Interviewer: The target is ribosomal RNA large subunit methyltransferase H from Pseudomonadota: MKITLGVIGKCKAGSPEGEIIARYAERMKWTLNIREKDNASQQDEARFLQFCIAPGAKVVVLDERGKNISSPELAGIVENWMLSGCSEICFLIGGADGHLDSTRQKADLLLSFGRLTLPHILMRAVLTEQIYRIETIIGGHPYHRA

The starting antibody Fv, numbered sequentially along each chain, is: VH: EVKLEESGGGLVQPGGSMKLSCAASGFDVSKYTMDWVRQSPEKGLEWVAEIQSKADKYAIHYAESVKGRFTVSRDDSKSSVYLQMNSLRAEDTGIYYCSGWLLRYWGQGTLVTVSA VL: QVVLTQSPGIMSASPGEKVTITCSASSSLDSMYWFQQKPGTSPKLWIYSTDYLASGVPARFRGSGSGTSYSLTISRMEAEDAATYYCQQSDKYPLTFGGGTKLEIK

Predicted complex (target, then binder):
């Protein structure tokens, strides 16, 4: 499985969030590619995020309006995509002003991490851990204890 | 594989009309902005028209040189985009490209020659 | 409209040379795009969002810049890099292209 993470905001080298991201990215068997863009106009941010989407990829947009689901539920969705021939998933995290409607409407899954507000860099680290976690659930690795 | 295939070009007299078609495959066209871009030796690459997706309410924009003469449209059920060209002028001569996904993908182009 | 001025219009480079093509915008932009075109073919997206390489583009290419000044750089010229390169902006309607830079191999 190829995972592309398209995100607004650059993670500072050596930051705690950057180290968390690197740690889980090294543990994955799936390929993780992170594409970053500095904060810009909402329109320019959306254009970048939409370029992160590969043809045929499933698109997950992180948005407060999204579904708040468990890690096993997310793993089930991803596993169903894999069984249907999906080889790429693109996760999109917007900037402080959120996503345009056109970006949200490209989602195969509109996903929320809950009702709490998180900094987008921290959300990136949390998402990276969750991608690793769902990989372990699908593959039967004991990292996840359900 | 993403494919864009233009058709409908050819020779036309000044003042004439022509309709270009673009058939798209390999992606869900209904989600993306589609554009027409033309190329000539005199003007190089020139953006002509854009029609946005349903999510953006099918917003349309034209280059000033073609406003009132050209009409862009789309039929998402057929994965197709069209350019109706009326009142053609010699300066409209060029290769017309269909481009999609925010100018990410381009077709091979179709030649339009406006000559007496 | 935003006018994009490319420099140089034509240039030659020997294999292994560093190449820099510039694009100046008449007003400030958020991003620049670059396209490669070889004779008899359609333009190909080469660099998007100022500094990201399109799929299949060799790592020797780099995009940079901000505001009104942007560039495309080839760290080591190769024969296959001979082509015409266009900058393009999508910040403001009408969308506009630069006049192109024809890069030839010596």
């Amino acid at each position: 499985m190829k995972i592309t993470l398209g995100v607004i905001g650059k993670c500072k080298a050596g930051s705690p969030e950057g180290e968390i991201i690197a740690r889980y990215a090294e543990r994955m068997k799936w390929t993780l590619n992170i594409r970053e863009k500095d904060n810009a106009s909402q329109q320019d941010e959306a254009r970048f995020l939409q370029f992160c989407i590969a043809p045929g990829a499933k698109v997950v947009v992180l948005d407060e309006r999204g579904k708040n689901i468990s890690s096993p539920e997310l793993a089930g969705i991803v596993e169903n995509w894999m069984l249907s021939g999906c080889s790429e998933i693109c996760f999109l995290i917007g900037g402080a002003d959120g996503h345009l409607d056109s970006t949200r409407q490209k989602a195969d899954l509109l996903l929320s991490f809950g009702r709490l507000t998180l900094p987008h860099i921290l959300m990136r680290a949390v998402l990276t851990e969750q991608i690793y976690r769902i990989e372990t659930i699908i593959g039967g690795h004991p990292y996840h204890r359900a | 594989e993403v494919k864009l295939e233009e058709s409908g070009g050819g020779l036309v007299q000044p003042g004439g009309s022509m309709k270009l078609s673009c058939a798209a495959s390999g992606f869900d066209v209904s989600k993306y902005t589609m554009d027409w871009v033309r190329q000539s030796p005199e003007k190089g690459l020139e953006w002509v028209a854009e029609i946005q997706s349903k999510a953006d309410k099918y917003a349309i924009h034209y280059a000033e040189s073609v406003k009132g003469r050209f009409t862009v449209s789309r039929d998402d059920s057929k994965s197709s985009v069209y350019l109706q060209m009326n009142s053609l002028r010699a300066e409209d001569t060029g290769i017309y490209y269909c481009s999609g996904w925010l100018l990410r993908y381009w077709g091979q182009g179709t030649l339009v020659t406006v000559s007496a | 409209q935003v006018v994009l001025t490319q420099s140089p219009g034509i240039m030659s480079a020997s294999p292994g040379e560093k190449v820099t093509i510039t694009c100046s915008a008449s007003s400030s932009l958020d991003s620049m795009y670059w396209f490669q075109q070889k004779p008899g073919t359609s333009p190909k997206l080469w660099i998007y969002s100022t500094d990201y390489l399109a799929s299949g583009v060799p790592a020797r290419f780099r995009g940079s810049g901000s505001g009104t000044s942007y560039s495309l750089t080839i760290s080591r010229m190769e024969a296959e890099d001979a082509a015409t390169y266009y900058c393009q902006q999508s910040d403001k309607y009408p969308l506009t292209f630069g006049g192109g830079t024809k890069l030839e191999i010596k």

Designer: Every structure and binding effect here is a computer prediction rather than a measurement.

Interviewer: Writing H: and L: for the heavy and light chains, and no prefix for the target, is L:Y52H with L:S90G an upgrade?

Designer: No, a large predicted downgrade. In the template, our best design so far, L:Y52 in CDR-L2 lies against R35, E36 and F48 and hydrogen-bonds to the E36 backbone, while the backbone of L:S90 in CDR-L3 bonds to R47. The mutant cannot be placed reliably, and neither replacement can be blamed alone.

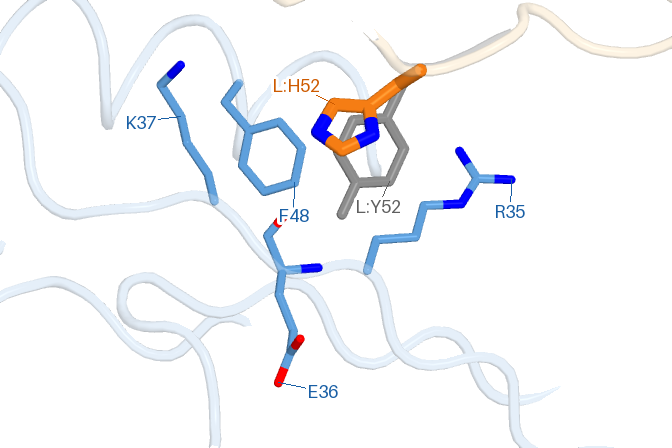
L:Y52H on the earlier pose near R35, E36, K37 and F48, with the old side chain gray, the new one orange and target residues blue. Only one of the repeated predictions is pictured each time, with dashes for its possible hydrogen bonds; some don't hold up in repeat predictions, and the text doesn't count them.

Interviewer: Does L:Y48P weaken predicted binding?

Designer: Yes, it is modelled as weaker. This framework tyrosine hydrogen-bonds to R35 and rests against F48 and F51. Proline reaches only F51, the antibody shifts, and H:W101 loses its bond to the Q50 backbone. The long aromatic side chain probably helps seat the binder.

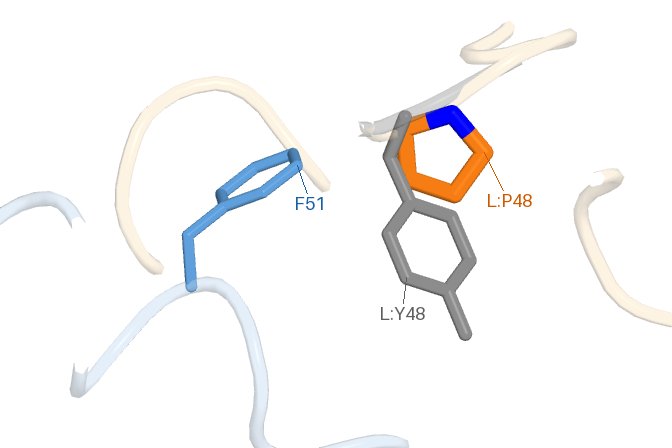
L:Y48P beside F51, with the old binder laid onto the new pose.

Interviewer: Is L:Y33W expected to keep, gain or lose binding?

Designer: It is predicted to lose binding. Either ring at this CDR-L1 position touches R47 and F51, but L:S31 loses its hydrogen bond to K37, and L:S90 bonds to R47 through its side chain instead of its backbone. The extra bulk may disturb these neighbours.

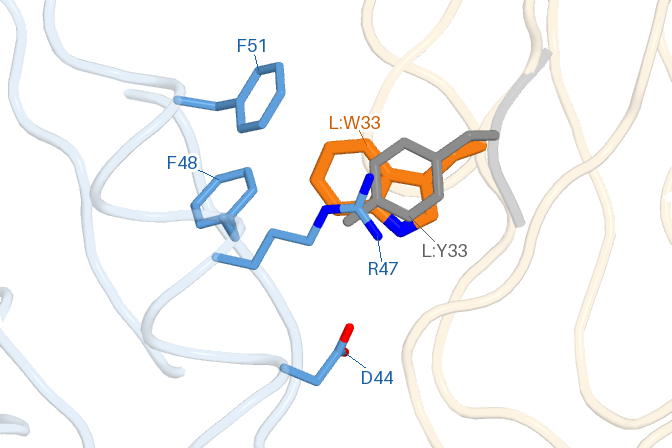
L:Y33W with D44, R47, F48 and F51.

Interviewer: Is L:Y48E an upgrade?

Designer: No, a steep downgrade in the prediction. Glutamate forms a salt bridge with R35 but gives up F48 and F51. Even with another new bridge, from H:E50 to R47, charge pairing apparently cannot make up for uncovering those hydrophobic rings.

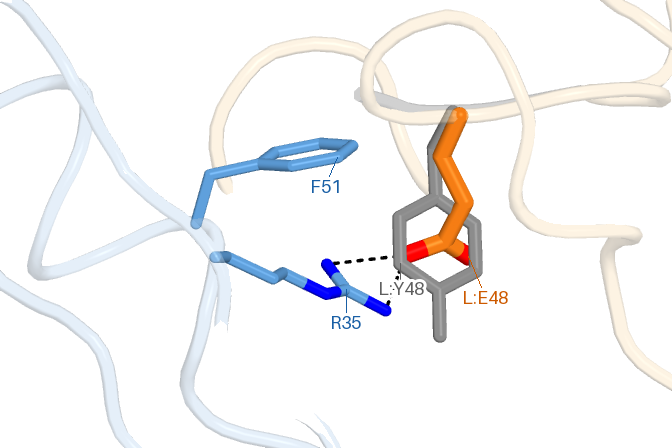
L:Y48E with R35 and F51, the old binder laid onto the new pose.

Interviewer: Do H:W101Y and L:D30R together make a weaker binder in the model?

Designer: Yes, far weaker, as modelled. H:W101 in CDR-H3 bonds to the Q50 backbone and lies against I53 and P55. L:D30 in CDR-L1 bonds to S41 and sits near the similarly negative D44. Arginine might seem a good partner for D44, but the mutant has no dependable structure, and the two effects cannot be separated.

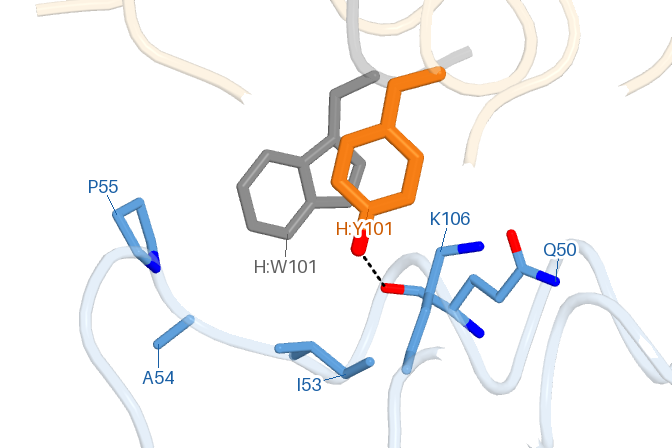
H:W101Y with Q50, I53, A54, P55 and K106.

Interviewer: Should we expect L:Y33G to keep, gain or lose binding?

Designer: Expect a loss. Glycine has no side chain to lay against R47 and F51, and the bond from L:S31 to K37 also goes. Since tryptophan falls short too, tyrosine seems a good size for this spot.

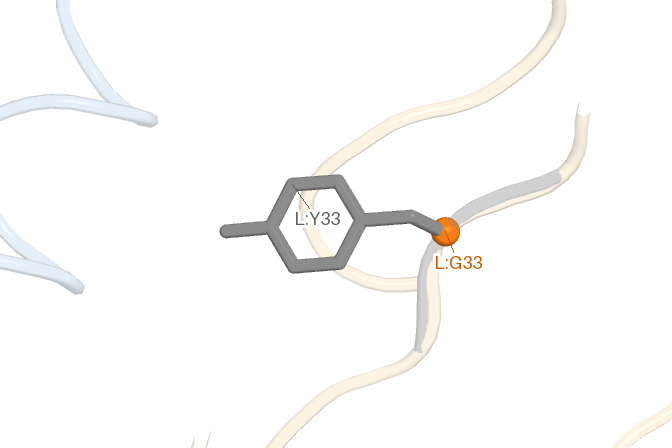
L:Y33G, the old binder laid onto the new pose, with no target residue close enough to draw.

Interviewer: Is L:S49G an upgrade?

Designer: No, a predicted downgrade. This CDR-L2 serine hydrogen-bonds to K37, whereas glycine only grazes F48. The bonds from L:S31 to K37 and from the L:S90 backbone to R47 disappear as well, so the small hydroxyl may steady a wider polar network.

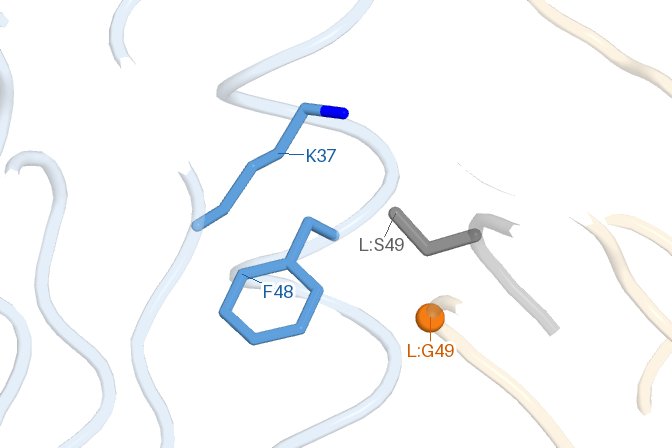
L:S49G with K37 and F48.

Interviewer: Does L:Y52F weaken predicted binding?

Designer: No, it is predicted to be stronger, and this mutant becomes the template. The ring loses its hydroxyl and the bond to the E36 backbone, keeps R35, and trades E36 and F48 for T4 and N33. The antibody moves, bringing H:D56 to L100 and S102 while H:V2 leaves P55. With histidine tested only in a pair, I tentatively infer that the ring matters more than the hydroxyl, though the movement obscures the cause.

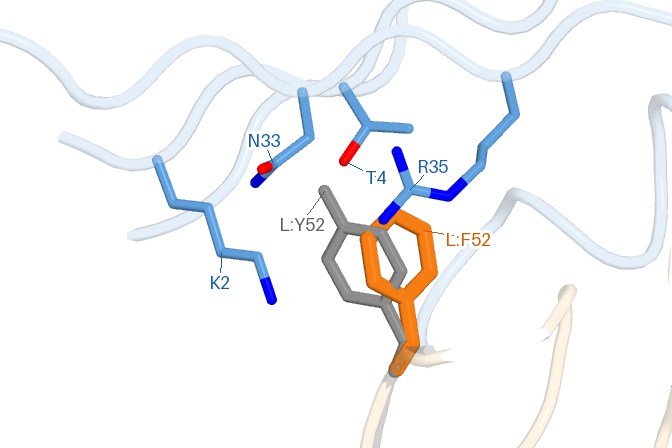
L:Y52F with K2, T4, N33 and R35, the old binder laid onto the new pose.

Interviewer: Is H:Y32R expected to keep, gain or lose binding?

Designer: It is expected to lose a great deal. The CDR-H1 tyrosine rests against K106, and with arginine no credible complex emerges. Putting a positive charge beside that lysine is a plausible cause.

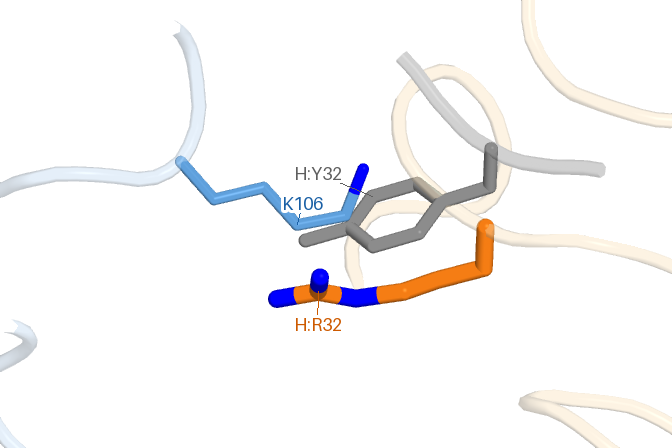
H:Y32R beside K106.

Interviewer: Is L:K92N an upgrade?

Designer: No, it is computed to be a downgrade. The CDR-L3 lysine only brushes D44 and R47, and asparagine makes no lasting contact. Elsewhere H:Q52 gains a bond to Q43 and L:S49 meets R35, so the contacts do not explain the loss.

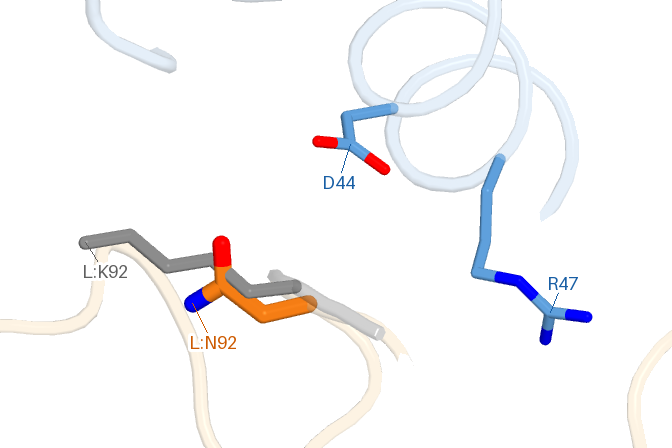
L:K92N with D44 and R47.

Interviewer: Does L:Y48F with L:L95A weaken modelled binding?

Designer: Yes, the prediction is weaker. Phenylalanine keeps F51 and adds F48, which the tyrosine does not cover in this template. In CDR-L3, alanine loses the leucine's contact with R47. The antibody also shifts, taking H:D56 away from L100 and S102. Either replacement could be responsible.

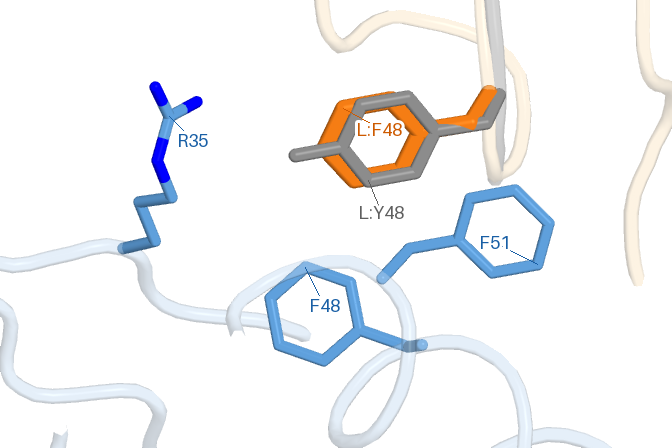
L:Y48F with R35, F48 and F51, the old binder laid onto the new pose.

Interviewer: Would you expect L:D91H to keep, gain or lose binding?

Designer: I expect a gain, and it joins L:Y52F in the template. The CDR-L3 aspartate has a salt bridge to K37 and a backbone bond to R47, while histidine merely skims R47. However, the binder resettles: H:D56 leaves L100 and S102, H:V2 returns to P55, and H:K31 engages K106. In the starting design L:D91 lies near D44, so removing its charge may ease a similar arrangement.

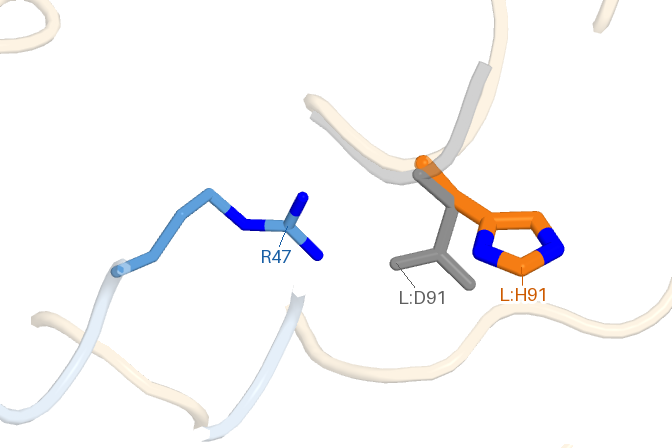
L:D91H beside R47, with the old binder laid onto the new pose.

Interviewer: Is H:Y32Q an upgrade?

Designer: No, a modelled downgrade. Glutamine makes only glancing contact with Q50 and K106, and neighbouring H:K31 loses its packing there and its bond to the K106 backbone. A neutral replacement falling short suggests that charge is only part of arginine's problem, and that the ring is useful as a flat surface for the lysine's carbon chain.

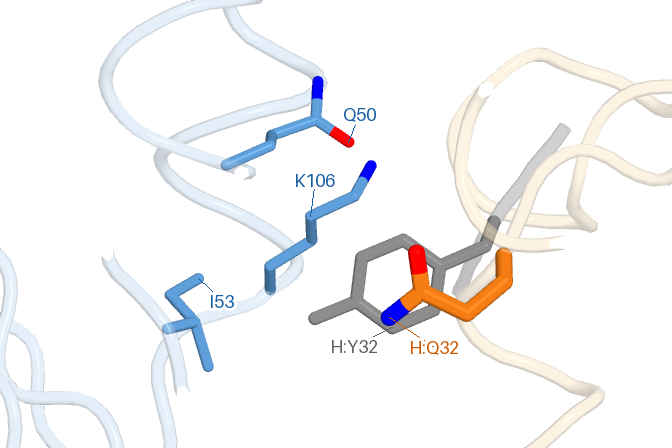
H:Y32Q with Q50, I53 and K106.

Interviewer: Do H:S53E and L:A54E together weaken predicted binding?

Designer: No, they are predicted to strengthen it, and both enter the template. Neither original residue has a stable target contact. H:E53 in CDR-H2 now forms a salt bridge with K106, while L:E54 in CDR-L2 still has no steady partner. CDR-H3 gains too: H:W101 takes over packing against Q50 from H:L102, H:R104 bonds to the F51 backbone, and H:Y105 meets P55. The salt bridge is a tempting explanation, but no mutant isolates it.

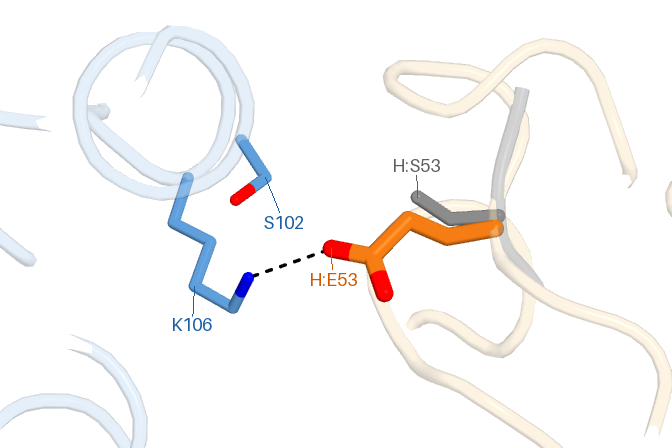
H:S53E with S102 and K106.

Interviewer: On this template, is L:S49G expected to keep, gain or lose binding?

Designer: Again, a loss is predicted. Serine bonds to K37 and touches F48, and glycine does neither. The template's salt bridge from L:D30 to R47 also goes. The same outcome in two backgrounds supports a role for the bond to K37.

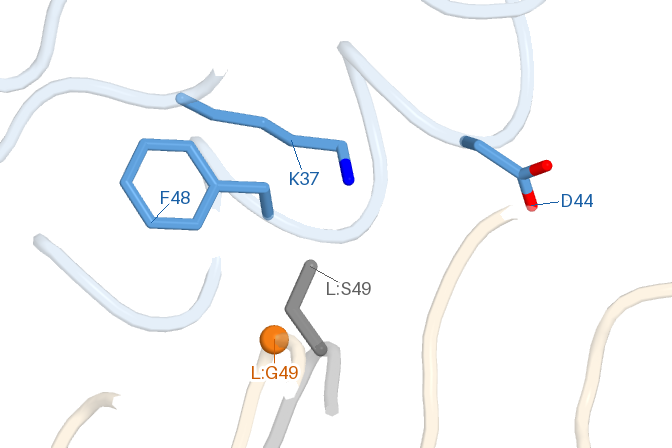
L:S49G with K37, D44 and F48.

Interviewer: Is L:F52I an upgrade?

Designer: No, the prediction is a downgrade. In this template the phenylalanine spans R35, E36, K37 and F48. Isoleucine retains only F48, and the L:L53 backbone loses its bond to R35. Being hydrophobic appears insufficient, as a flat ring probably covers this strand better than a short, branched chain.

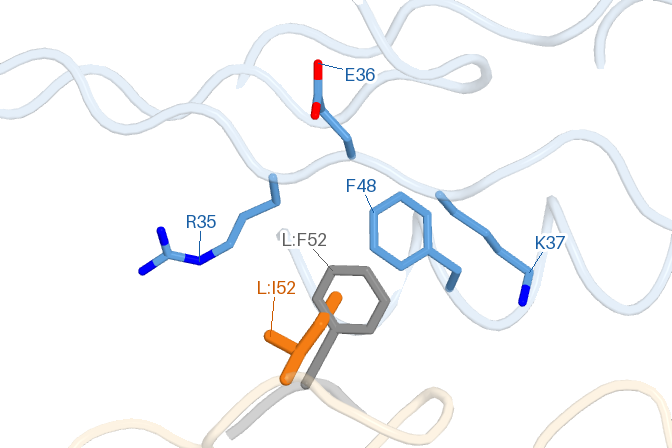
L:F52I with R35, E36, K37 and F48.

Interviewer: Does H:R104Y make a weaker binder in the model?

Designer: Yes, it is predicted to be much weaker. This CDR-H3 arginine lies against F51 and hydrogen-bonds to the backbones of F51 and I53. The mutant yields no trustworthy placement, but a single hydroxyl probably cannot stand in for arginine's spread of hydrogen-bond donors.

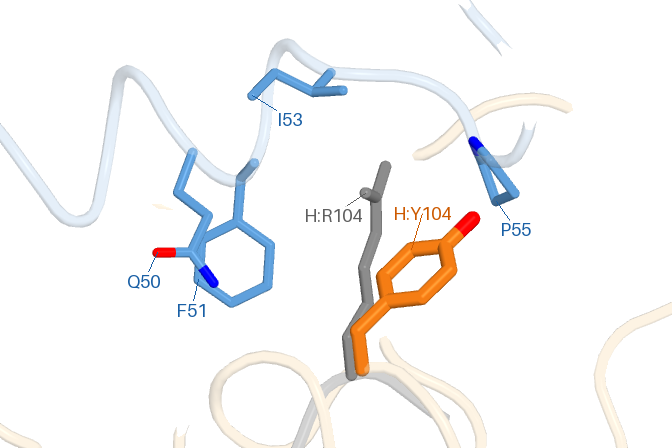
H:R104Y with Q50, F51, I53 and P55.

Interviewer: Which design is best overall?

Designer: The one carrying L:Y52F, L:D91H, H:S53E and L:A54E. It is predicted to be far better than the start, with a confidently modelled interface: VH: EVKLEESGGGLVQPGGSMKLSCAASGFDVSKYTMDWVRQSPEKGLEWVAEIQEKADKYAIHYAESVKGRFTVSRDDSKSSVYLQMNSLRAEDTGIYYCSGWLLRYWGQGTLVTVSA VL: QVVLTQSPGIMSASPGEKVTITCSASSSLDSMYWFQQKPGTSPKLWIYSTDFLESGVPARFRGSGSGTSYSLTISRMEAEDAATYYCQQSHKYPLTFGGGTKLEIK

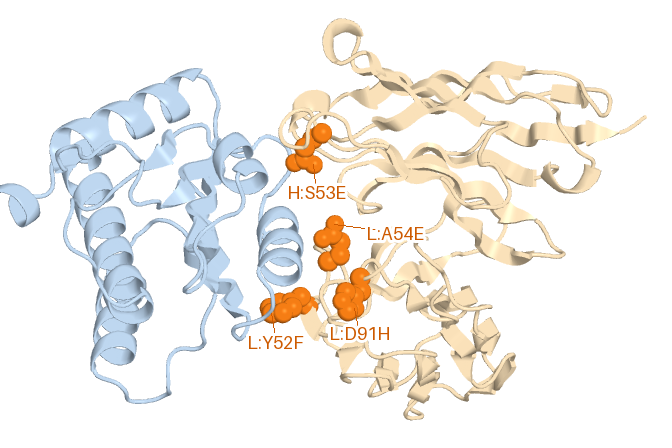
The final complex, target pale blue and binder pale orange, with side chains that differ from the start as orange spheres.

Interviewer: What does this target want from a binder?

Designer: The predictions favor hydrophobic cover for the helical residues F48 and F51, supplied by L:Y33, L:L45, L:Y48, L:F52 and H:L102. They prefer tyrosine at L:33 and L:48, and at L:52 a phenylalanine that also lies along the strand from R35 to K37. Beside it, L:S49 offers K37 a small hydrogen-bonding group.

Along Q50 to P55, they favor large side chains that both pack and donate hydrogen bonds to the backbone, namely H:R104 and H:W101, although the tryptophan is never tested alone. Around K106 they favor the ring of H:Y32, supported by H:K31. A negative charge at H:53 fits there too, but its benefit is seen only alongside L:A54E. At L:91, histidine is preferred to aspartate.

They argue against glycine at L:33 or L:49, extra bulk at L:33, asparagine at L:92, tyrosine at H:104, and removing the rings at L:48, L:52 or H:32, especially for glutamate at L:48 or arginine at H:32.